Mutating a nanobody against a transposase family protein

The starting design is a 123-residue nanobody (VHH) that lies against a transposase family protein from Gammaproteobacteria, possibly a single domain of it. All structures and outcomes here are a model's predictions, plausible but untested by experiment.

Target: MTWKVEYKLSDILLLTICAVISGAEGWEDIEDFGETHLDFLKQYGDFENGIPVHDTIARVVSCISP

Starting design: QVQLVESGGGLVQAGGSLRLSCAASGSISVIPMPGWYRQAPGKERELVAAIDVIGRTDYADSVKGRFTISRDNAKNTVYLQMNSLKPEDTAVYYCNFLILSRRGGSLRLDEYWGKGTPVTVSS

Computed backbone of the complex, before any changes:
């Protein structure tokens, strides 16, 4: 059985920026920040399906940044 | 709308090899970023190997030099060649595709997961 989760790219970028400004070190910290501060993040983004796992965040962000 | 068909798992003795395959079918808006994850009992799911949109590969340290990820873009199929298998490679292996799509003026990331294929490496 195949299953799918959808994320907005702008939400992933918002999460990453907010976490890094707040002192996150590494992708696991970014995921933890997102899970801990989801209510705050939802004030500025959608996060309809919550926070992706850190490896997904890393793969997406690395694709954008050479 | 995208379906993933995994194959190639099973039981193998330590030192042996397996090749996992994952074929994606359906509508694909942007070239997928394929990957393989694994989850051993009592452990968190971990990224084993991934290919980005420009073809760069990345591997977990524990499999580097033993596992090779590759893909056939014409078939939308990704492979994981697993050599020199060890009992600690025992896990359920999940095919994963990240696909960019455009919906309602926004760019979305669709993350697809296969059902998983168990791999058991006996000593």
């Amino acid at each position: 059985m195949t299953w799918k989760v959808e994320y907005k790219l702008s939400d992933i970028l918002l999460l990453t920026i907010c976490a890094v400004i707040s002192g996150a070190e590494g992708w696991e910290d970014i995921e933890d920040f997102g899970e801990t501060h989801l209510d705050f993040l939802k004030q500025y983004g959608d996060f309809e399906n919550g926070i992706p796992v850190h490896d997904t965040i890393a793969r997406v962000v690395s694709c954008i940044s050479p | 709308q995208v379906q993933l068909v995994e194959s190639g798992g099973g039981l193998v003795q330590a030192g042996g090899s397996l090749r996992l395959s994952c074929a994606a079918s359906g509508s694909i808006s942007v070239i997928p970023m394929p990957g393989w994850y694994r989850q051993a009992p009592g452990k968190e799911r971990e990224l084993v190997a991934a290919i980005d949109v420009i073809g760069r590969t990345d591997y977990a340290d524990s499999v580097k030099g033993r596992f090779t990820i590759s893909r056939d873009n014409a078939k939308n199929t990704v492979y994981l060649q697993m050599n020199s298998l060890k009992p600690e490679d025992t896990a359920v292996y999940y095919c994963n595709f990240l696909i960019l799509s455009r919906r309602g003026g926004s760019l979305r990331l669709d993350e697809y997961w296969g059902k998983g294929t168990p791999v058991t490496v006996s000593s």

Residues are numbered sequentially along each chain, not by an antibody scheme. The binder's CDR3 loop and the adjoining Trp113 run alongside a target strand, making backbone hydrogen bonds to target Trp3, Val5, Tyr7 and Leu9. Binder Tyr37, Leu47, Ala50, Val53, Asn96 and Leu98 meet a target helix bearing Asp55, Thr56, Arg59 and Cys63. Every mutation is in the binder, and each trial is built on and compared with the parent sequence, the best design so far.

Trial 1. Leu98 in CDR3 rests against target Thr56 and Arg59. Does L98I make the predicted association less stable? Result: No, computed stability is about the same, and the parent stays. Isoleucine keeps both contacts and adds target Val60. Elsewhere, binder Leu109 gains a contact with target Leu9, while Leu47 loses target Arg59 and Asp110 loses its salt bridge to target Lys4. The gains and losses may cancel.

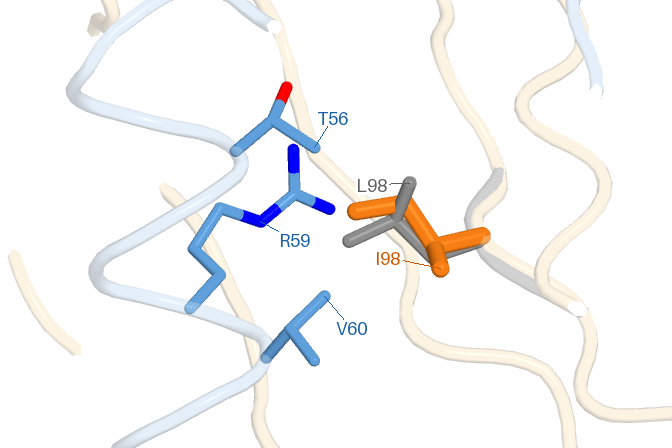
L98I beside target Thr56, Arg59 and Val60, with the old side chain gray, the new one orange and target residues blue. Dashes in these pictures mark polar contacts in a single prediction; the description keeps to bonds found in a majority of the models.

Trial 2. Pro34 in CDR1 only grazes target Arg59. Is P34L predicted to make this a weaker binder? Result: Yes, much weaker in the model, so it is discarded. The variant cannot be placed reliably on the target. So small a contact hardly explains the loss; proline's rigid ring may help shape the loop.

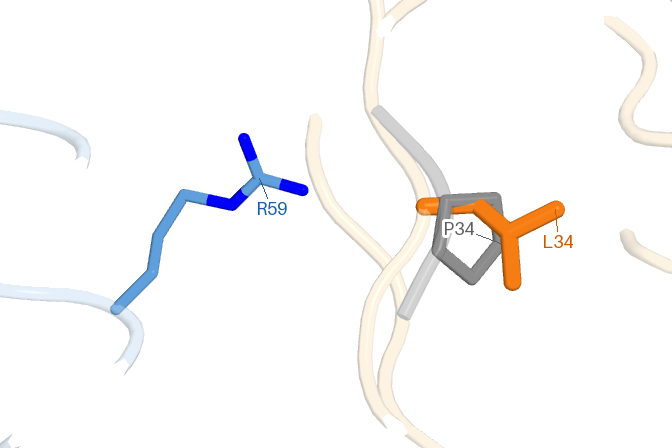
P34L, laid onto the parent's pose, near target Arg59.

Trial 3. Val53 in CDR2 touches target Cys63, and Leu98 touches target Thr56 and Arg59. How does V53D/L98Y compare with the parent in predicted affinity? Result: It falls short and is dropped. Its position on the target is uncertain. A charge beside the cysteine, a bulky ring against the helix, or both could be responsible.

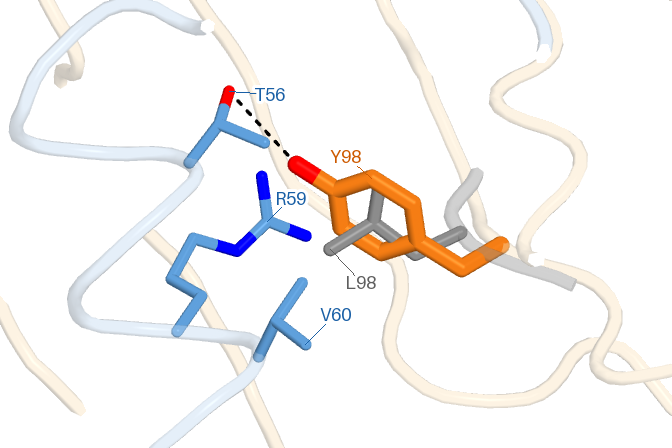
L98Y with target Thr56, Arg59 and Val60.

Trial 4. Asn96 in CDR3 hydrogen-bonds to target Arg59, beside the Leu98 contact. Is predicted binding lower or higher after N96E/L98D? Result: Lower, and the parent stands. No dependable arrangement emerges. Acids might seem natural partners for arginine, but these two may repel each other or be costly to bury, and Leu98's nonpolar surface is gone.

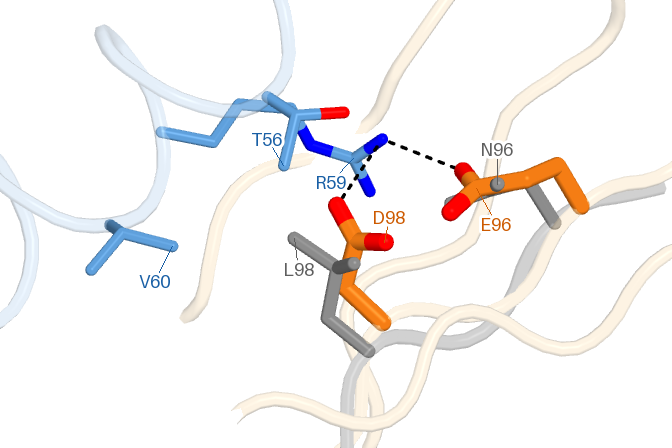
N96E/L98D with target Thr56, Arg59 and Val60.

Trial 5. In CDR3, Asp110 forms a salt bridge with target Lys4 but lies near the like-charged target Glu6. Glu111 hydrogen-bonds to target Thr56 and, through its backbone, to Val5. Does D110G/E111M destabilize the modelled complex? Result: Yes, it is predicted to be less stable and is set aside. The model settles on no clear placement. Flexible glycine may loosen the strand pairing, and methionine cannot replace glutamate's hydrogen bond, but the effects are not separated.

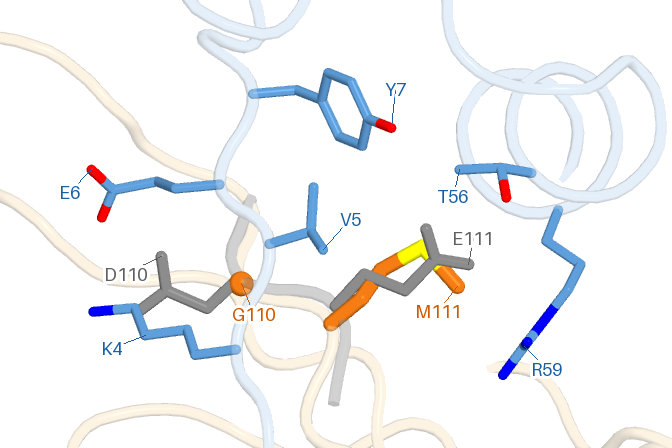
D110G/E111M with target Lys4, Val5, Glu6, Tyr7, Thr56 and Arg59.

Trial 6. Arg103 in CDR3 forms a salt bridge with target Glu6 while sitting near target Lys4, and Tyr112 lies against target Thr2 and Lys4. Would R103S/Y112G be expected to weaken the binder? Result: Yes, it is predicted to be far weaker and is not kept. Its docking is unresolved. Losing the charge pair, the aromatic surface or both probably undermines the hold on the strand.

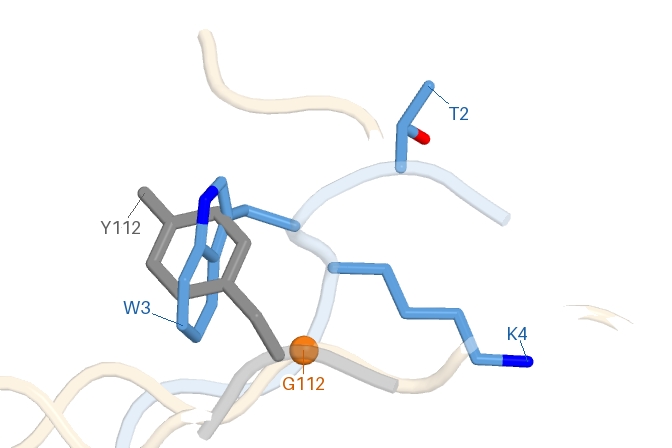
Y112G with target Thr2, Trp3 and Lys4.

Trial 7. Asp110 and Tyr112 both contact target Lys4. How does the computed affinity of D110K/Y112S compare with the parent's? Result: It is lower, so the parent remains. The model gives no trustworthy contacts. Lysine could repel target Lys4, and serine covers less surface than tyrosine. Both variants lacking Tyr112 fare badly, though each carries another mutation.

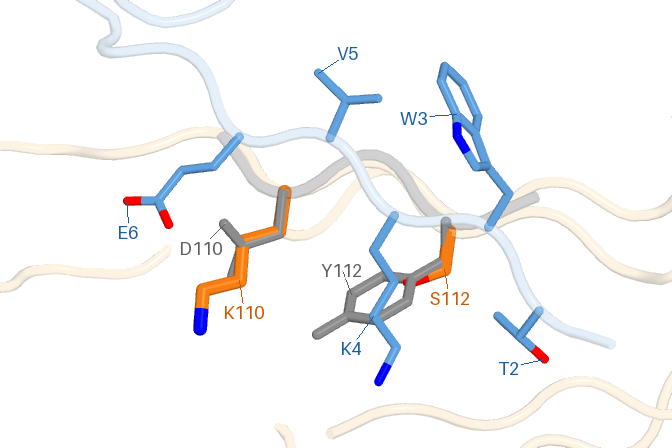
D110K/Y112S with target residues Thr2 through Glu6.

Trial 8. Leu109 in CDR3 pairs its backbone with target Tyr7 and nestles against Tyr7 and Val60. Is modelled binding lower or higher after L109I? Result: Higher, and this becomes the parent sequence. Isoleucine retains the backbone bond and the Val60 contact but no longer leans on Tyr7. The contacts alone do not explain the gain; a beta-branched side chain may favor the extended shape needed for strand pairing.

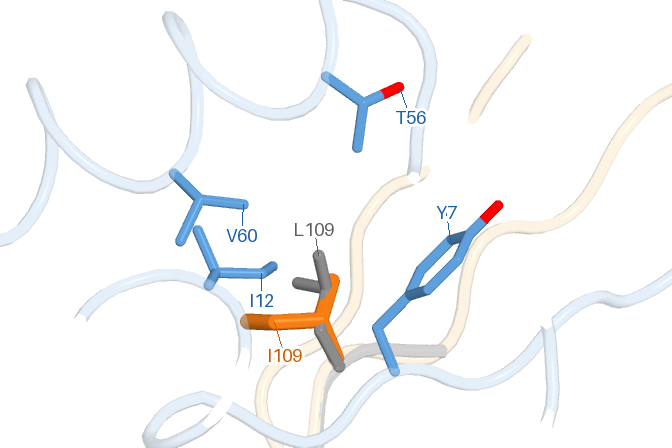
L109I with target Tyr7, Ile12, Thr56 and Val60.

Trial 9. In CDR3, Leu107 touches target Leu9 and bonds to its backbone. Arg108 lies against target Glu6 and Lys8, forming a salt bridge with Glu6. Does L107D/R108V make the predicted association less stable? Result: No, it becomes much more stable in the model, and both mutations are carried forward. Asp107 preserves both interactions with Leu9, while Val108 touches Glu6 but gives up the salt bridge and the Lys8 contact. Valine's preference for strands may help, as may reduced positive charge near Lys8, but neither mutation can be credited alone.

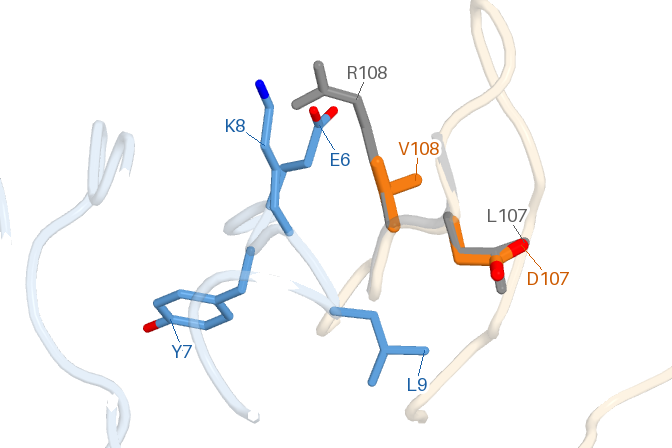
L107D/R108V with target Glu6, Tyr7, Lys8 and Leu9.

Trial 10. Val108 now sits against target Glu6. Is V108E expected to give a weaker binder? Result: Yes, a far weaker one by prediction, and valine stays. Glutamate loses the close fit and puts a negative charge near Glu6. Repulsion is the likely cause, since designs with arginine or valine here need not bring these two acids together.

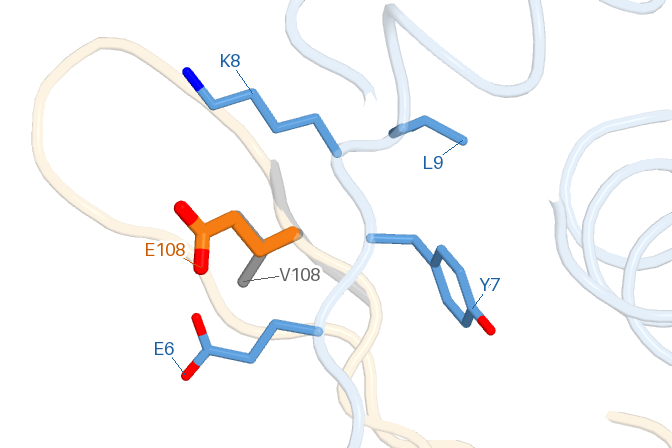
V108E with target Glu6, Tyr7, Lys8 and Leu9.

Trial 11. Gly35 in CDR1 lightly brushes target Arg59, and Asp107 holds the backbone of target Leu9. How does G35K/D107Y compare with the parent in predicted affinity? Result: It falls far short and is discarded. The variant has no reliable fit. Lysine could crowd or repel Arg59, and tyrosine could disturb the end of the paired strand; either might suffice.

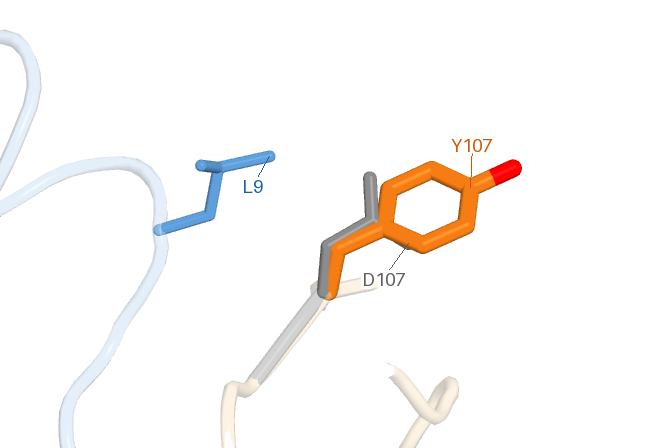
D107Y beside target Leu9.

Trial 12. Neither Ile31 in CDR1 nor Ser101 in CDR3 makes lasting contact with the target. Is computed binding lower or higher after I31V/S101L? Result: Higher, and the pair joins the parent sequence. The new residues make no consistent target contact either, so contacts do not explain the improvement. An indirect effect on loop shape is possible.

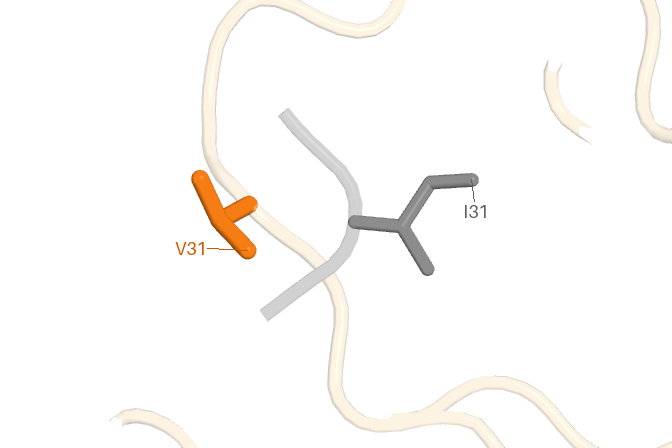
I31V, with no target residue close enough to be drawn.

Trial 13. Asn96 still hydrogen-bonds to target Arg59. Does N96Y destabilize the modelled complex? Result: Yes, predicted stability drops sharply, and asparagine is retained. Tyrosine lies against Arg59 and bonds to target Thr56 instead. Binder Pro34 gains a backbone bond to Arg59 and Ile109 reaches target Ile12, but binder Tyr37 loses its hold on target Asp55 and Arg59, and Leu47 loses Arg59. The large ring apparently disrupts a network that the small, neutral amide suits.

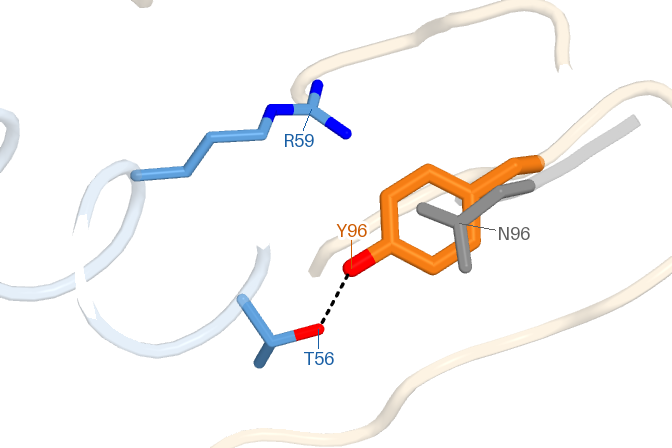
N96Y with target Thr56 and Arg59.

Trial 14. Leu100 in CDR3 skims target Leu9, Cys63 and Ile64, while Asp110 pairs with target Lys4 near Glu6. Is L100I/D110H predicted to weaken the binder? Result: No, it is about equivalent in the model, and the parent stays. Ile100 settles against Cys63. His110 touches Lys4 and Glu6 and hydrogen-bonds to Glu6, and binder Arg103 is no longer close to Lys4. These gains may just offset the lost salt bridge.

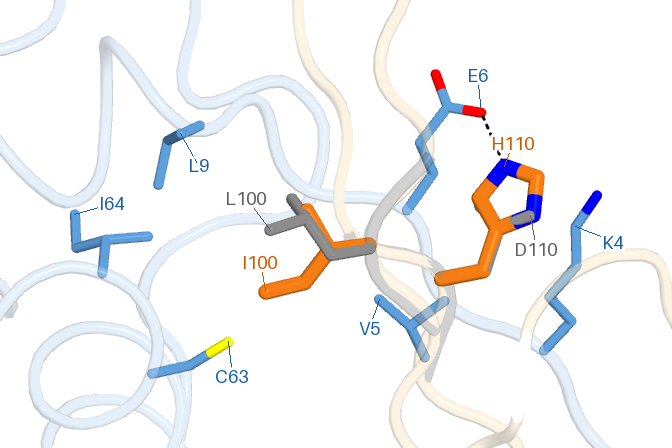
L100I/D110H with target Lys4, Glu6, Leu9, Cys63 and Ile64.

Trial 15. Asp110 faces opposite charges on target Lys4 and Glu6. How does D110H alone compare with the parent in expected affinity? Result: It matches closely and is not adopted. Histidine again trades the Lys4 salt bridge for a Glu6 hydrogen bond, and the like-charge approaches of positions 103 and 110 disappear. The exchange seems even, which suggests that L100I also contributes little.

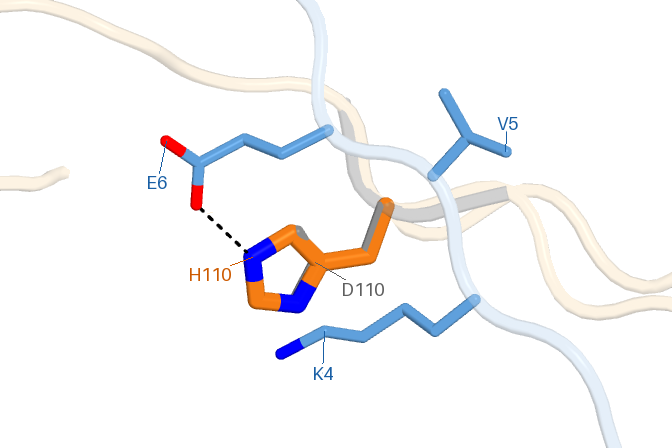
D110H with target Lys4, Val5 and Glu6.

Trial 16. Thr57 in CDR2 has no persistent target contact, and Asp110 pairs with target Lys4. Is predicted binding lower or higher after T57I/D110H? Result: Neither; it is essentially the same, and the parent remains. Ile57 also stays clear of the target, and His110 repeats its earlier contacts, so T57I appears neutral.

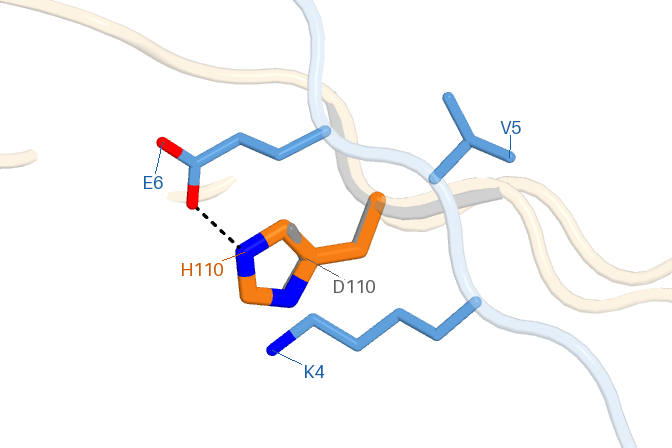
D110H in the double mutant, with target Lys4, Val5 and Glu6.

The best design overall comes from trial 12 and carries I31V/S101L/L107D/R108V/L109I. It is predicted to bind far better than the starting design, with a confidently modelled interface.

Final design: QVQLVESGGGLVQAGGSLRLSCAASGSISVVPMPGWYRQAPGKERELVAAIDVIGRTDYADSVKGRFTISRDNAKNTVYLQMNSLKPEDTAVYYCNFLILLRRGGSDVIDEYWGKGTPVTVSS

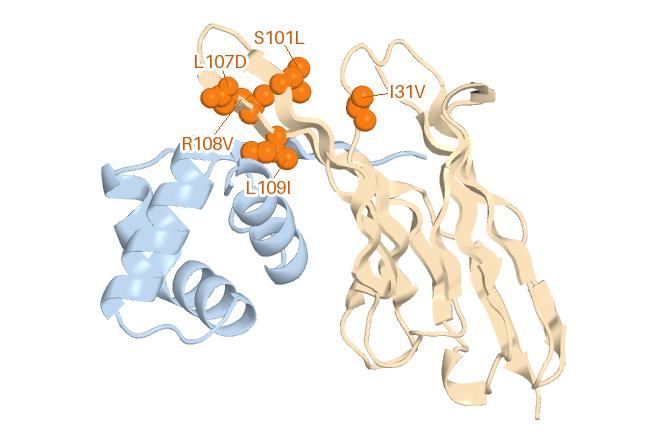
The final complex, with the target pale blue, the binder pale orange and the side chains that differ from the start as orange spheres.

For this target, the predictions favor a binder that pairs with the strand and covers the neighboring helix. Along the strand, binder positions 107, 109, 111 and 113 supply the backbone bonds. Beta-branched, nonpolar isoleucine is favored at 109, near target Val60, and Asp107 with Val108 is favored as a pair. Position 110 accepts aspartate or histidine. Arg103, Glu111 and aromatic Tyr112 seem worth keeping, although they are changed only in pairs.

At the helix, the predictions favor small, neutral Asn96 and framework Tyr37 hydrogen-bonding to target Arg59, leucine or isoleucine at 98, and nonpolar Val53 by target Cys63. Val31 with Leu101 helps without evident contact. The clearest things to avoid are glutamate at 108, tyrosine at 96 and leucine in place of Pro34. Paired mutations also caution against adding charge at 35, 53, 96 or 98, and against glycine at 110 or 112.